Fitting an antibody to a MerR-type helix-turn-helix domain

A small protein whose helices mix charged and hydrophobic side chains poses a double problem: a binder must cover nonpolar surface without stranding nearby charges away from water. The target here is an HTH merR-type domain-containing protein from Nocardiopsaceae, possibly just one domain of it. All structures and binding effects below are a model's plausible guesses, not measurements.

Target sequence: MNDDLDPDLYTYAAEAARIVGVHSTTLREWERRGIIRCLRTPGNWRMFRLGDLYNLRDIRQDEQEAKR

Starting antibody Fv: VH: QVQLVQSGAEVKKPGASVKVSCKASGYTLRSYYIHWVRQAPGQGLEWMGTISLKRREKNYAQKFQGRVSMTRDTSTSTVYMELSSLRYEDTAVYYCARTRPKSLEQLPAVNPQTIAYWGQGTLVTVSS VL: QSVLTQPASVSGSPGQSITISCTGTSSDIGGYNVFSWYQQHPGKAPKLMIYEDNKQNSGVSSRFSGSKSGNTASLTISGLQAEDEADYYCFSEDGTTVYVFGGGTKLTVL

Structure prediction before any mutation:
């Protein structure tokens, strides 16, 4: 069993980018394209579901391993 | 080569439970999910839920909430679907199915978990 | 619950083209959903033909093509052959909570 947190928790964009292993600008571009969705706080900050971030991280890591 | 091998046919009485196994042989990835889909005799396909092979994420169809439990054993690359409180209308072939490989460069707007590879199916018959 | 409507049956003659429709009629199926298509011969597991609306799965004949307009997906089979006689299911997903099959369409090749 991997040790990722509860996938239904949310986090902000900086931590989200670190989880996926991409720059925050890439994450924002993905959100604009609909590849990942976010919720907005009352203060208009993006919050991302951890499960969605883990899925993108997994896809990216799987691609990197396939290219070796 | 991807292979999904399911446990054998079962006959159950109403009110019992059934647990069907699905062993994924071959290469497994972090991003793979297993869907469970059933098909009653002469009927269409019905999605039951999905479970991640390597993470604890699960999603059940609302129709089966409270009756279905999906679990996995990562050491054997095996997933299980348990359906409780069986009724006659639960008689069906139960399929496990695995998602296709994905590429970040080619993802559509929704990041789907598209079914690509199917197990052979497990007939569960509920009869008195 | 989400609903996808397909015609119960369609038919065509060898060499003809036919199209099978799949329409989402509930509010949770819309322009963000992607569709896939599955072929099922009697007694066999389904086989993925088209994914992400219009992409052909590996090893699938170019005679099979898919398209989407709004909440309606279409599978087109050109140059019908006898082995195309099967049941066809559309499947819609939004990447989160919506996962639903259409009711299926029986294709008869006359």

Binder residues are marked HC (heavy chain) or LC (light chain) and numbered sequentially along each chain; unmarked residues are the target's. Each mutant is made from the best design so far, initially the starting Fv, which has no reliable pose.

The first mutant changes R to H at HC position 56 (CDR-H2) and N to D at HC position 111 (CDR-H3). Predicted affinity stands below that of the starting design. Both edits make the binder more negative, but with neither design reliably placed, contacts offer no explanation.

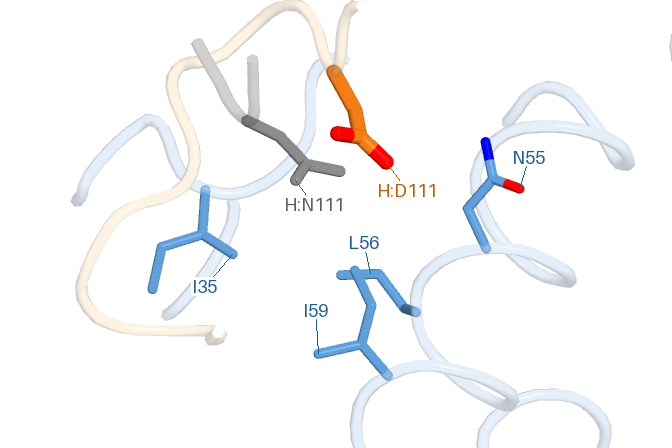
N to D at HC position 111 near I35, N55, L56 and I59, with the old side chain gray, the new one orange and target residues blue. In every panel, a dashed line is a polar contact in that particular model; the description keeps to bonds found in a majority of the models.

In CDR-H1, Y becomes W at HC position 33, where contacts are still undefined. The modelled complex seems more tightly bound, and the edit is kept. A pose emerges in which HC W33 grazes N55. So light a touch explains little, though the larger ring may steady neighboring loops.

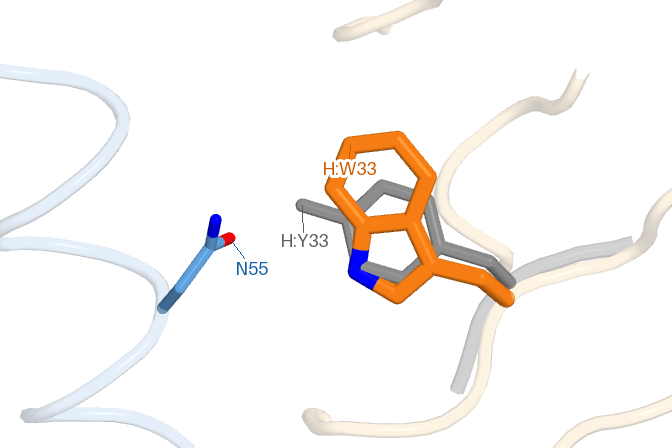
Y to W at HC position 33, beside N55.

The next mutant combines R to Y at HC position 30, S to E at HC position 103 and T to I at LC position 96. HC R30 packs against D58 and Q61 and forms salt bridges with D62 and E65; HC S103 hydrogen-bonds to E63; LC T96 brushes R37. The mutant is predicted to perform far worse than the best design so far, and has no dependable pose. Removing a positive charge and adding a negative one plausibly suits this acidic helix poorly.

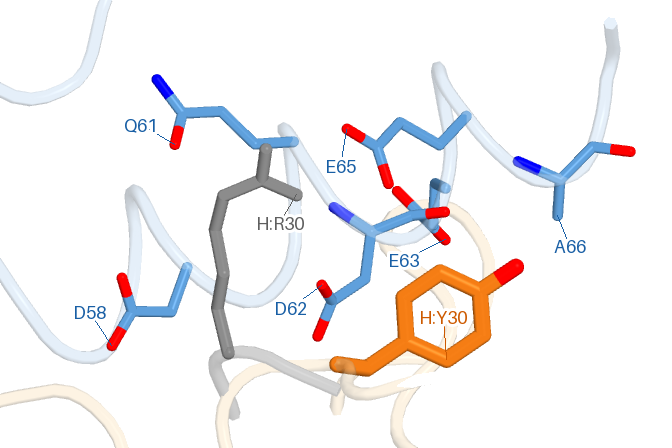
R to Y at HC position 30, overlaid on the earlier pose near D58, Q61, D62 and E65.

Another changes S to K at HC position 31, R to E at HC position 55 and Q to N at HC position 113. HC S31 hydrogen-bonds to D62, HC R55 pairs with D58, and HC Q113 skims N55. Computed affinity falls far below that of the best design so far, leaving the pose uncertain. Repulsion from D58 or crowding near D62 could be responsible.

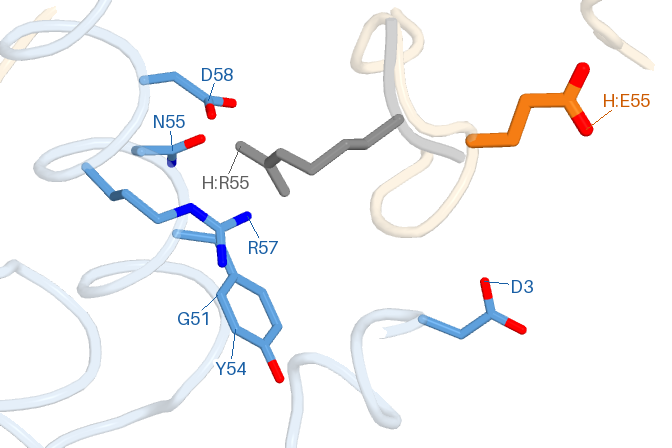
R to E at HC position 55, near Y54, N55, R57 and D58.

In CDR-H3, L becomes F at HC position 107, which rests against I35 and I59. The predicted complex seems more loosely bound. The ring meets the same isoleucines, suggesting that this nonpolar patch prefers leucine's shape to extra bulk.

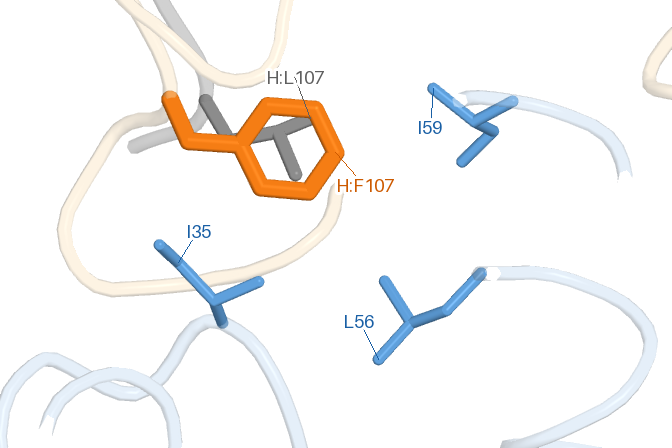
L to F at HC position 107, with I35, L56 and I59.

In CDR-L3, T becomes N at LC position 97, which has no lasting target contact. This form is expected to perform worse than the best design so far. LC N97 also finds no partner, while HC V110 gains a backbone hydrogen bond with G34. These contacts do not explain the decline.

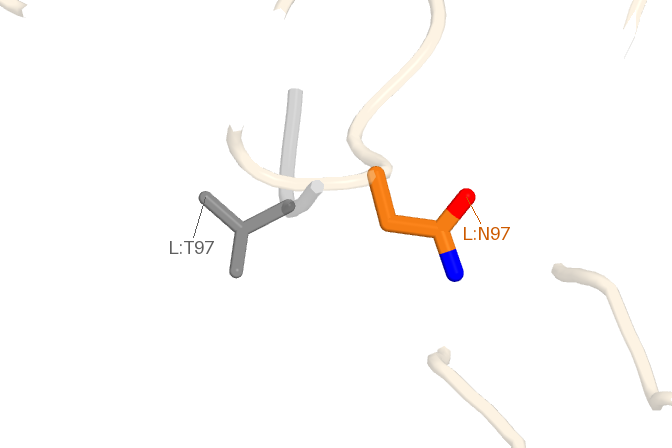
T to N at LC position 97, with no target residue close enough to draw.

Next come R to N at HC position 55, L to N at HC position 104 and V to F at HC position 110. HC R55 pairs with D58, HC L104 packs against W30, I59, R60 and E63, and HC V110 lightly meets G34, I35 and R37. Predicted affinity drops far below that of the best design so far, with no settled pose. Losing both a salt bridge and nonpolar packing is a likely cause.

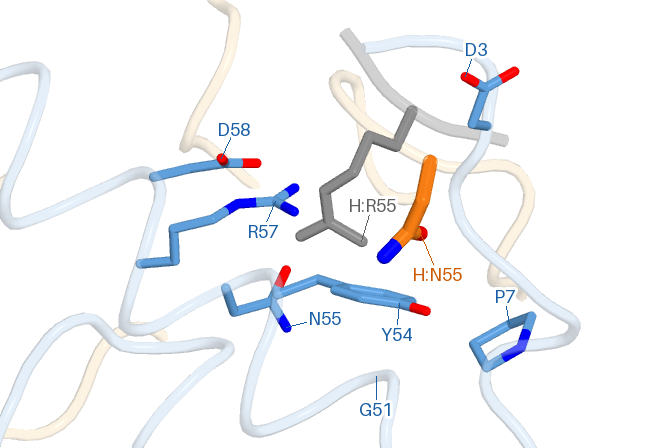
R to N at HC position 55, near D3, Y54, N55 and D58.

A further mutant changes R to K at HC position 30, L to Y at HC position 104 and L to I at HC position 107. The arginine pairs with D62 and E65, and both leucines touch I59. The modelled complex seems much more loosely bound and cannot be placed reliably. Charge and hydrophobic character largely survive, so shape probably matters at one or more of these positions.

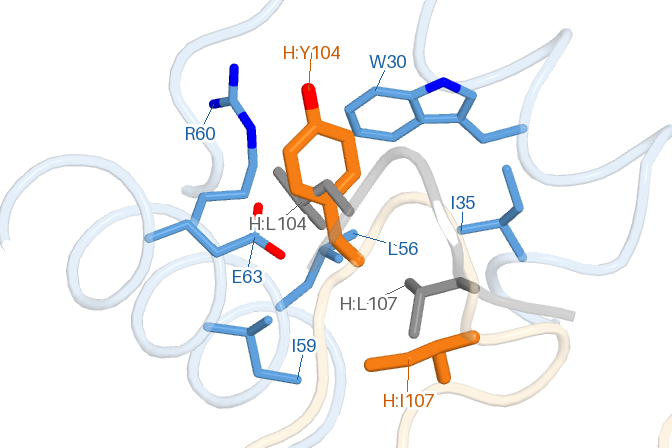
L to Y at HC position 104 and L to I at HC position 107, near W30, I35, I59 and E63.

Now P becomes V at HC position 108, which grazes I35, and G becomes R at LC position 30, which has no steady partner. The mutant is predicted to outperform the best design so far, and both edits are carried forward. Neither new residue adds a contact, but the backbones of HC L104, HC E105 and HC L107 now hydrogen-bond to R33. Removing proline may let CDR-H3 settle differently, although the LC edit could also contribute.

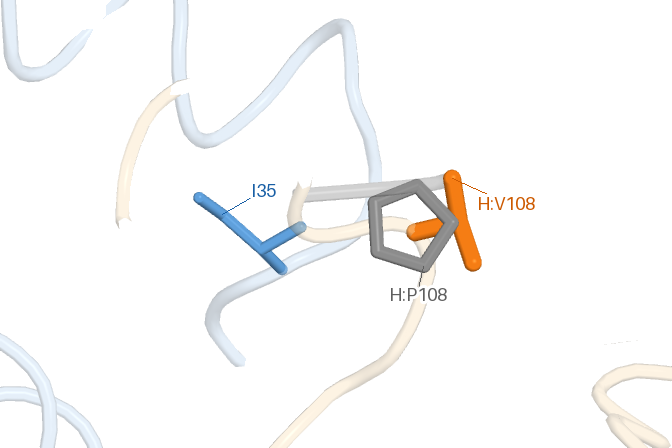
P to V at HC position 108, beside I35.

In CDR-H2, E becomes R at HC position 57, which packs against P7 and forms a salt bridge with R49. Predicted affinity stands far below that of the best design so far, and the pose becomes unreliable. This lone edit presumably turns attraction to R49 into repulsion.

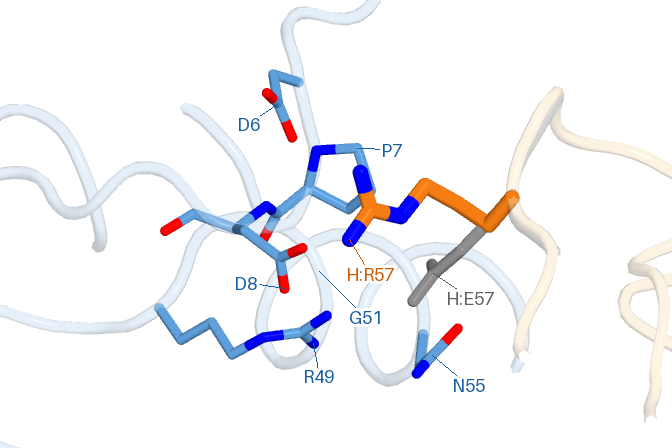
E to R at HC position 57, overlaid on the earlier pose near P7 and R49.

The next edits are W to F at HC position 33, which grazes N55, and S to N at HC position 103, which grazes I59 and E63. The computed complex seems much more loosely bound. HC F33 still brushes N55, and HC N103 only E63. HC V110 gains contacts with I35, N55 and L56, but HC L104 and HC E105 lose their bonds to R33, suggesting an unfavorable loop shift.

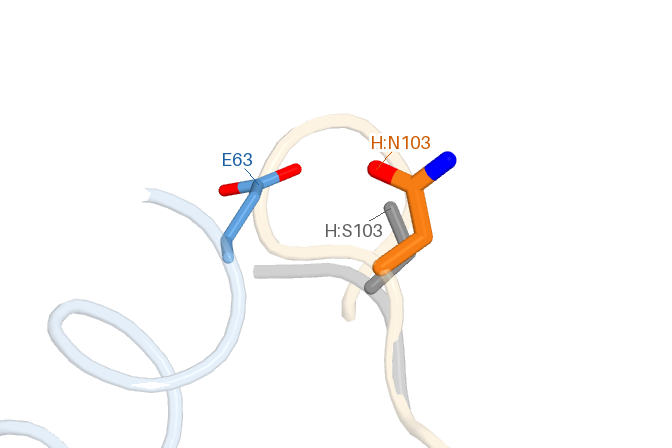
S to N at HC position 103, beside E63.

Another mutant changes R to Y at HC position 30, S to N at HC position 31 and L to I at HC position 104. The arginine and serine both bond to D62, while the leucine packs around I59. It is predicted to perform far worse than the best design so far and lacks a trustworthy pose. Disturbing two loops' hold on the same helix may be the cause.

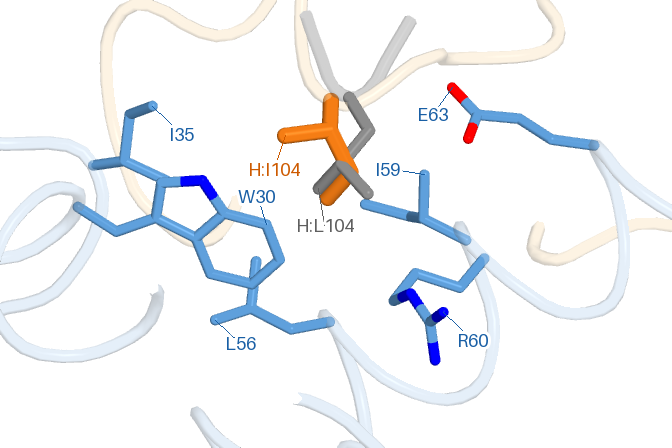
L to I at HC position 104, near W30, I59, R60 and E63.

On the light chain, N becomes P at LC position 57, which has no steady contact, and G becomes S at LC position 95, whose backbone hydrogen-bonds to R37. Expected affinity stands below that of the best design so far. Neither new residue holds the target, though LC Y32 now packs against R37. Glycine may permit the backbone shape that the lost bond requires.

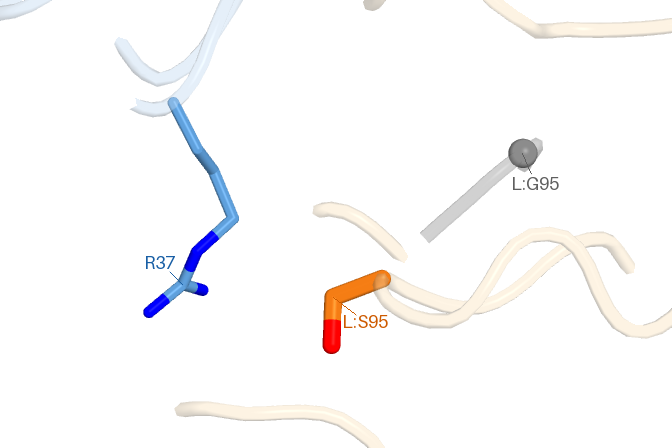
G to S at LC position 95 near R37, with the old binder overlaid on the new pose.

R to Y at HC position 30 and L to I at HC position 104 return, joined by Q to E at HC position 106. The old residues respectively pair with D62 and E65, pack around I59, and skim R33. The predicted complex seems much more loosely bound, with no clear pose. Suspicion falls on the recurring edits, though neither is tested alone.

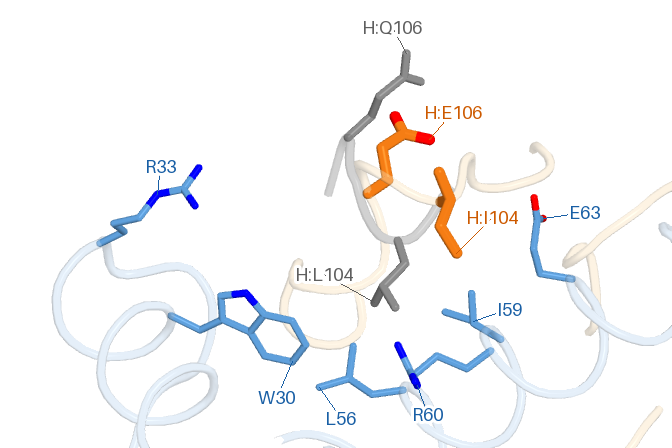
L to I at HC position 104 and Q to E at HC position 106, near W30, R33, I59 and E63.

The following mutant changes R to K at HC position 30, S to F at HC position 31 and A to E at HC position 109. The first two old residues bond to D62, and the alanine brushes G34 and I35. Its modelled performance is far worse than that of the best design so far, and its placement is uncertain. Phenylalanine cannot replace serine's side-chain hydrogen bond and may crowd the helix.

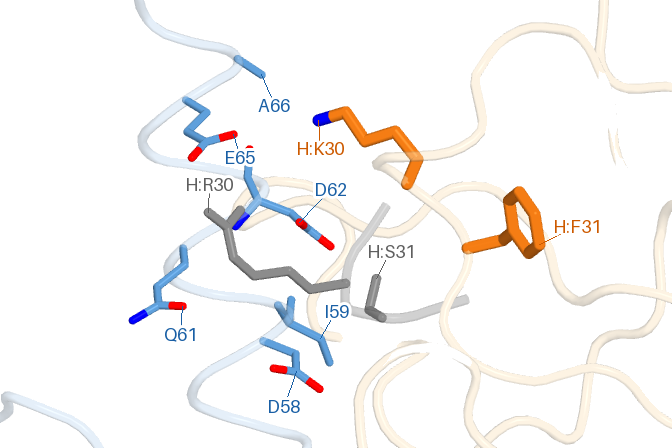
R to K at HC position 30 and S to F at HC position 31, overlaid on the earlier pose near D58, I59, D62 and E65.

Within CDR-H3, L becomes Q at HC position 104 and E becomes D at HC position 105. The leucine packs against W30, I59, R60 and E63, and both backbones bond to R33. Predicted affinity stands far below that of the best design so far. HC Q104 hydrogen-bonds to R60 and E63 but abandons W30 and I59, HC D105 sits near the like-charged E63, and the R33 bonds disappear. New polar contacts apparently cannot repay these costs.

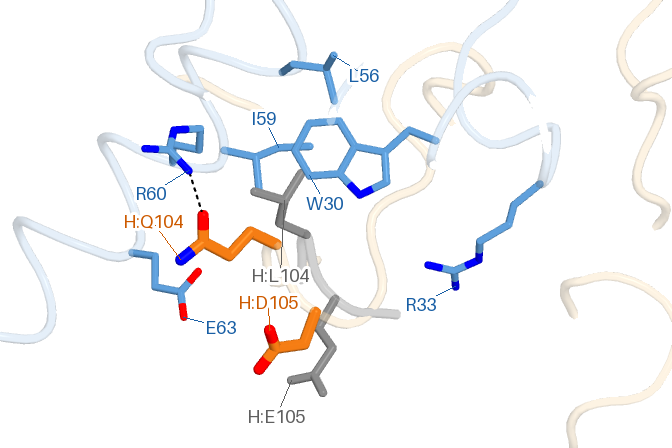
L to Q at HC position 104 and E to D at HC position 105, near W30, R33, I59, R60 and E63.

The same loop receives S to T at HC position 103, L to M at HC position 104 and L to A at HC position 107. The serine grazes I59 and both leucines pack against it. The computed complex seems much more loosely bound. HC T103 packs against E63, HC M104 reaches L56, and HC A107 only skims R33 and G34. None touches I59, which plausibly accounts for the loss.

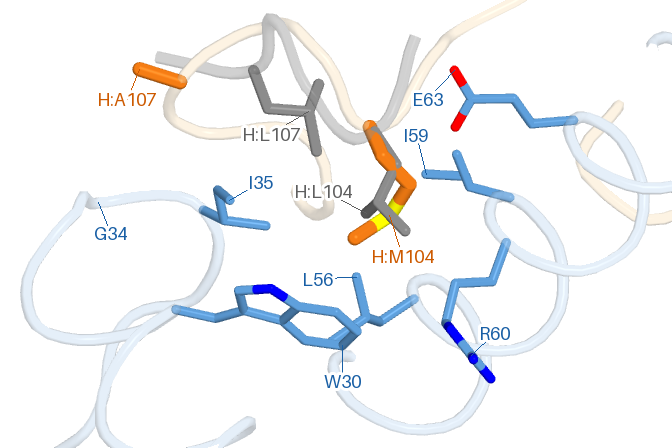
L to M at HC position 104 and L to A at HC position 107, near W30, I35, L56 and I59.

Another mutant changes L to K at HC position 29, S to N at HC position 103 and A to N at HC position 109. The leucine packs against D62, the serine grazes I59 and E63, and the alanine brushes G34 and I35. It is predicted to perform better than the best design so far, and all three edits stay. The new residues keep those contacts, and HC N109 also brushes R37. HC W33 now packs against N55 and HC R55 reaches D3 and D4, while hydrogen bonds from HC R30 to Q61 and HC R55 to N55 lapse. Lysine may suit the acidic surroundings, but no edit can be credited alone. Since HC N103 is tolerated here, HC F33 becomes the likelier cause of the earlier decline when those two were paired.

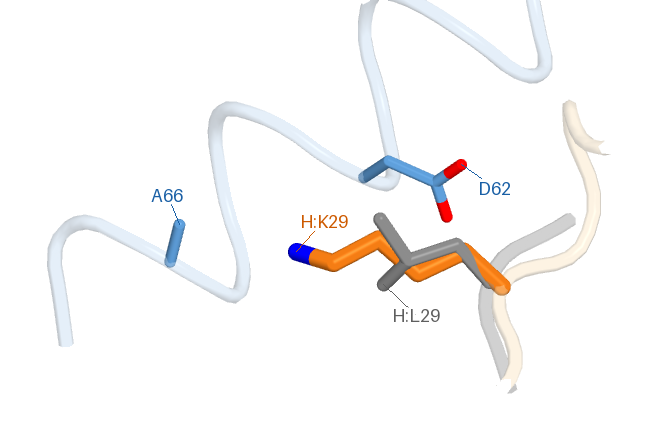
L to K at HC position 29, near D62 and A66.

This mutant is the best design overall, predicted to bind far better than the start, with moderate confidence in its interface. It carries HC K29, HC W33, HC N103, HC V108, HC N109 and LC R30.

Final design: VH: QVQLVQSGAEVKKPGASVKVSCKASGYTKRSYWIHWVRQAPGQGLEWMGTISLKRREKNYAQKFQGRVSMTRDTSTSTVYMELSSLRYEDTAVYYCARTRPKNLEQLVNVNPQTIAYWGQGTLVTVSS VL: QSVLTQPASVSGSPGQSITISCTGTSSDIRGYNVFSWYQQHPGKAPKLMIYEDNKQNSGVSSRFSGSKSGNTASLTISGLQAEDEADYYCFSEDGTTVYVFGGGTKLTVL

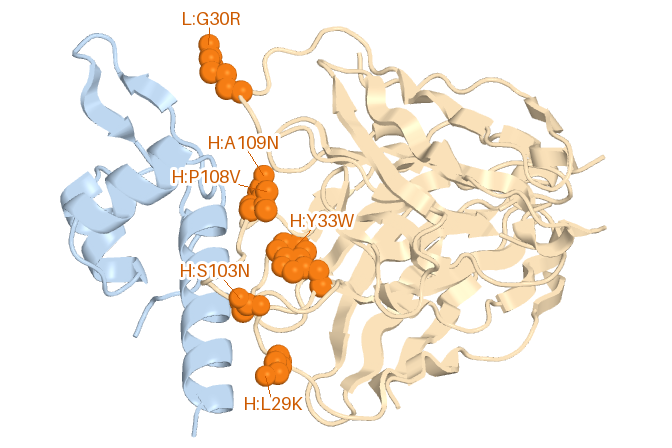
The final complex, with the target pale blue, the binder pale orange and side chains that differ from the start as orange spheres.

The predictions favor a binder that covers the nonpolar patch around I35, L56 and I59 with aliphatic side chains: HC L104, HC L107 and HC V110, whose backbone also bonds with I35. Around that patch, they favor matched charges, with HC R30 facing D62 and E65, HC R55 facing D3 and D58, and HC E57 facing R49. The small hydroxyl-bearing HC S31 suits D62, the large HC W33 lies against N55, and LC Y32 covers G34 and R37.

The predictions discourage reversing the charge at HC position 57 and putting phenylalanine at HC position 107, both tested alone. They also caution against uncovering I59 or replacing HC R30, HC S31, HC R55 or HC L104, even with similar residues, although that evidence comes from combined edits.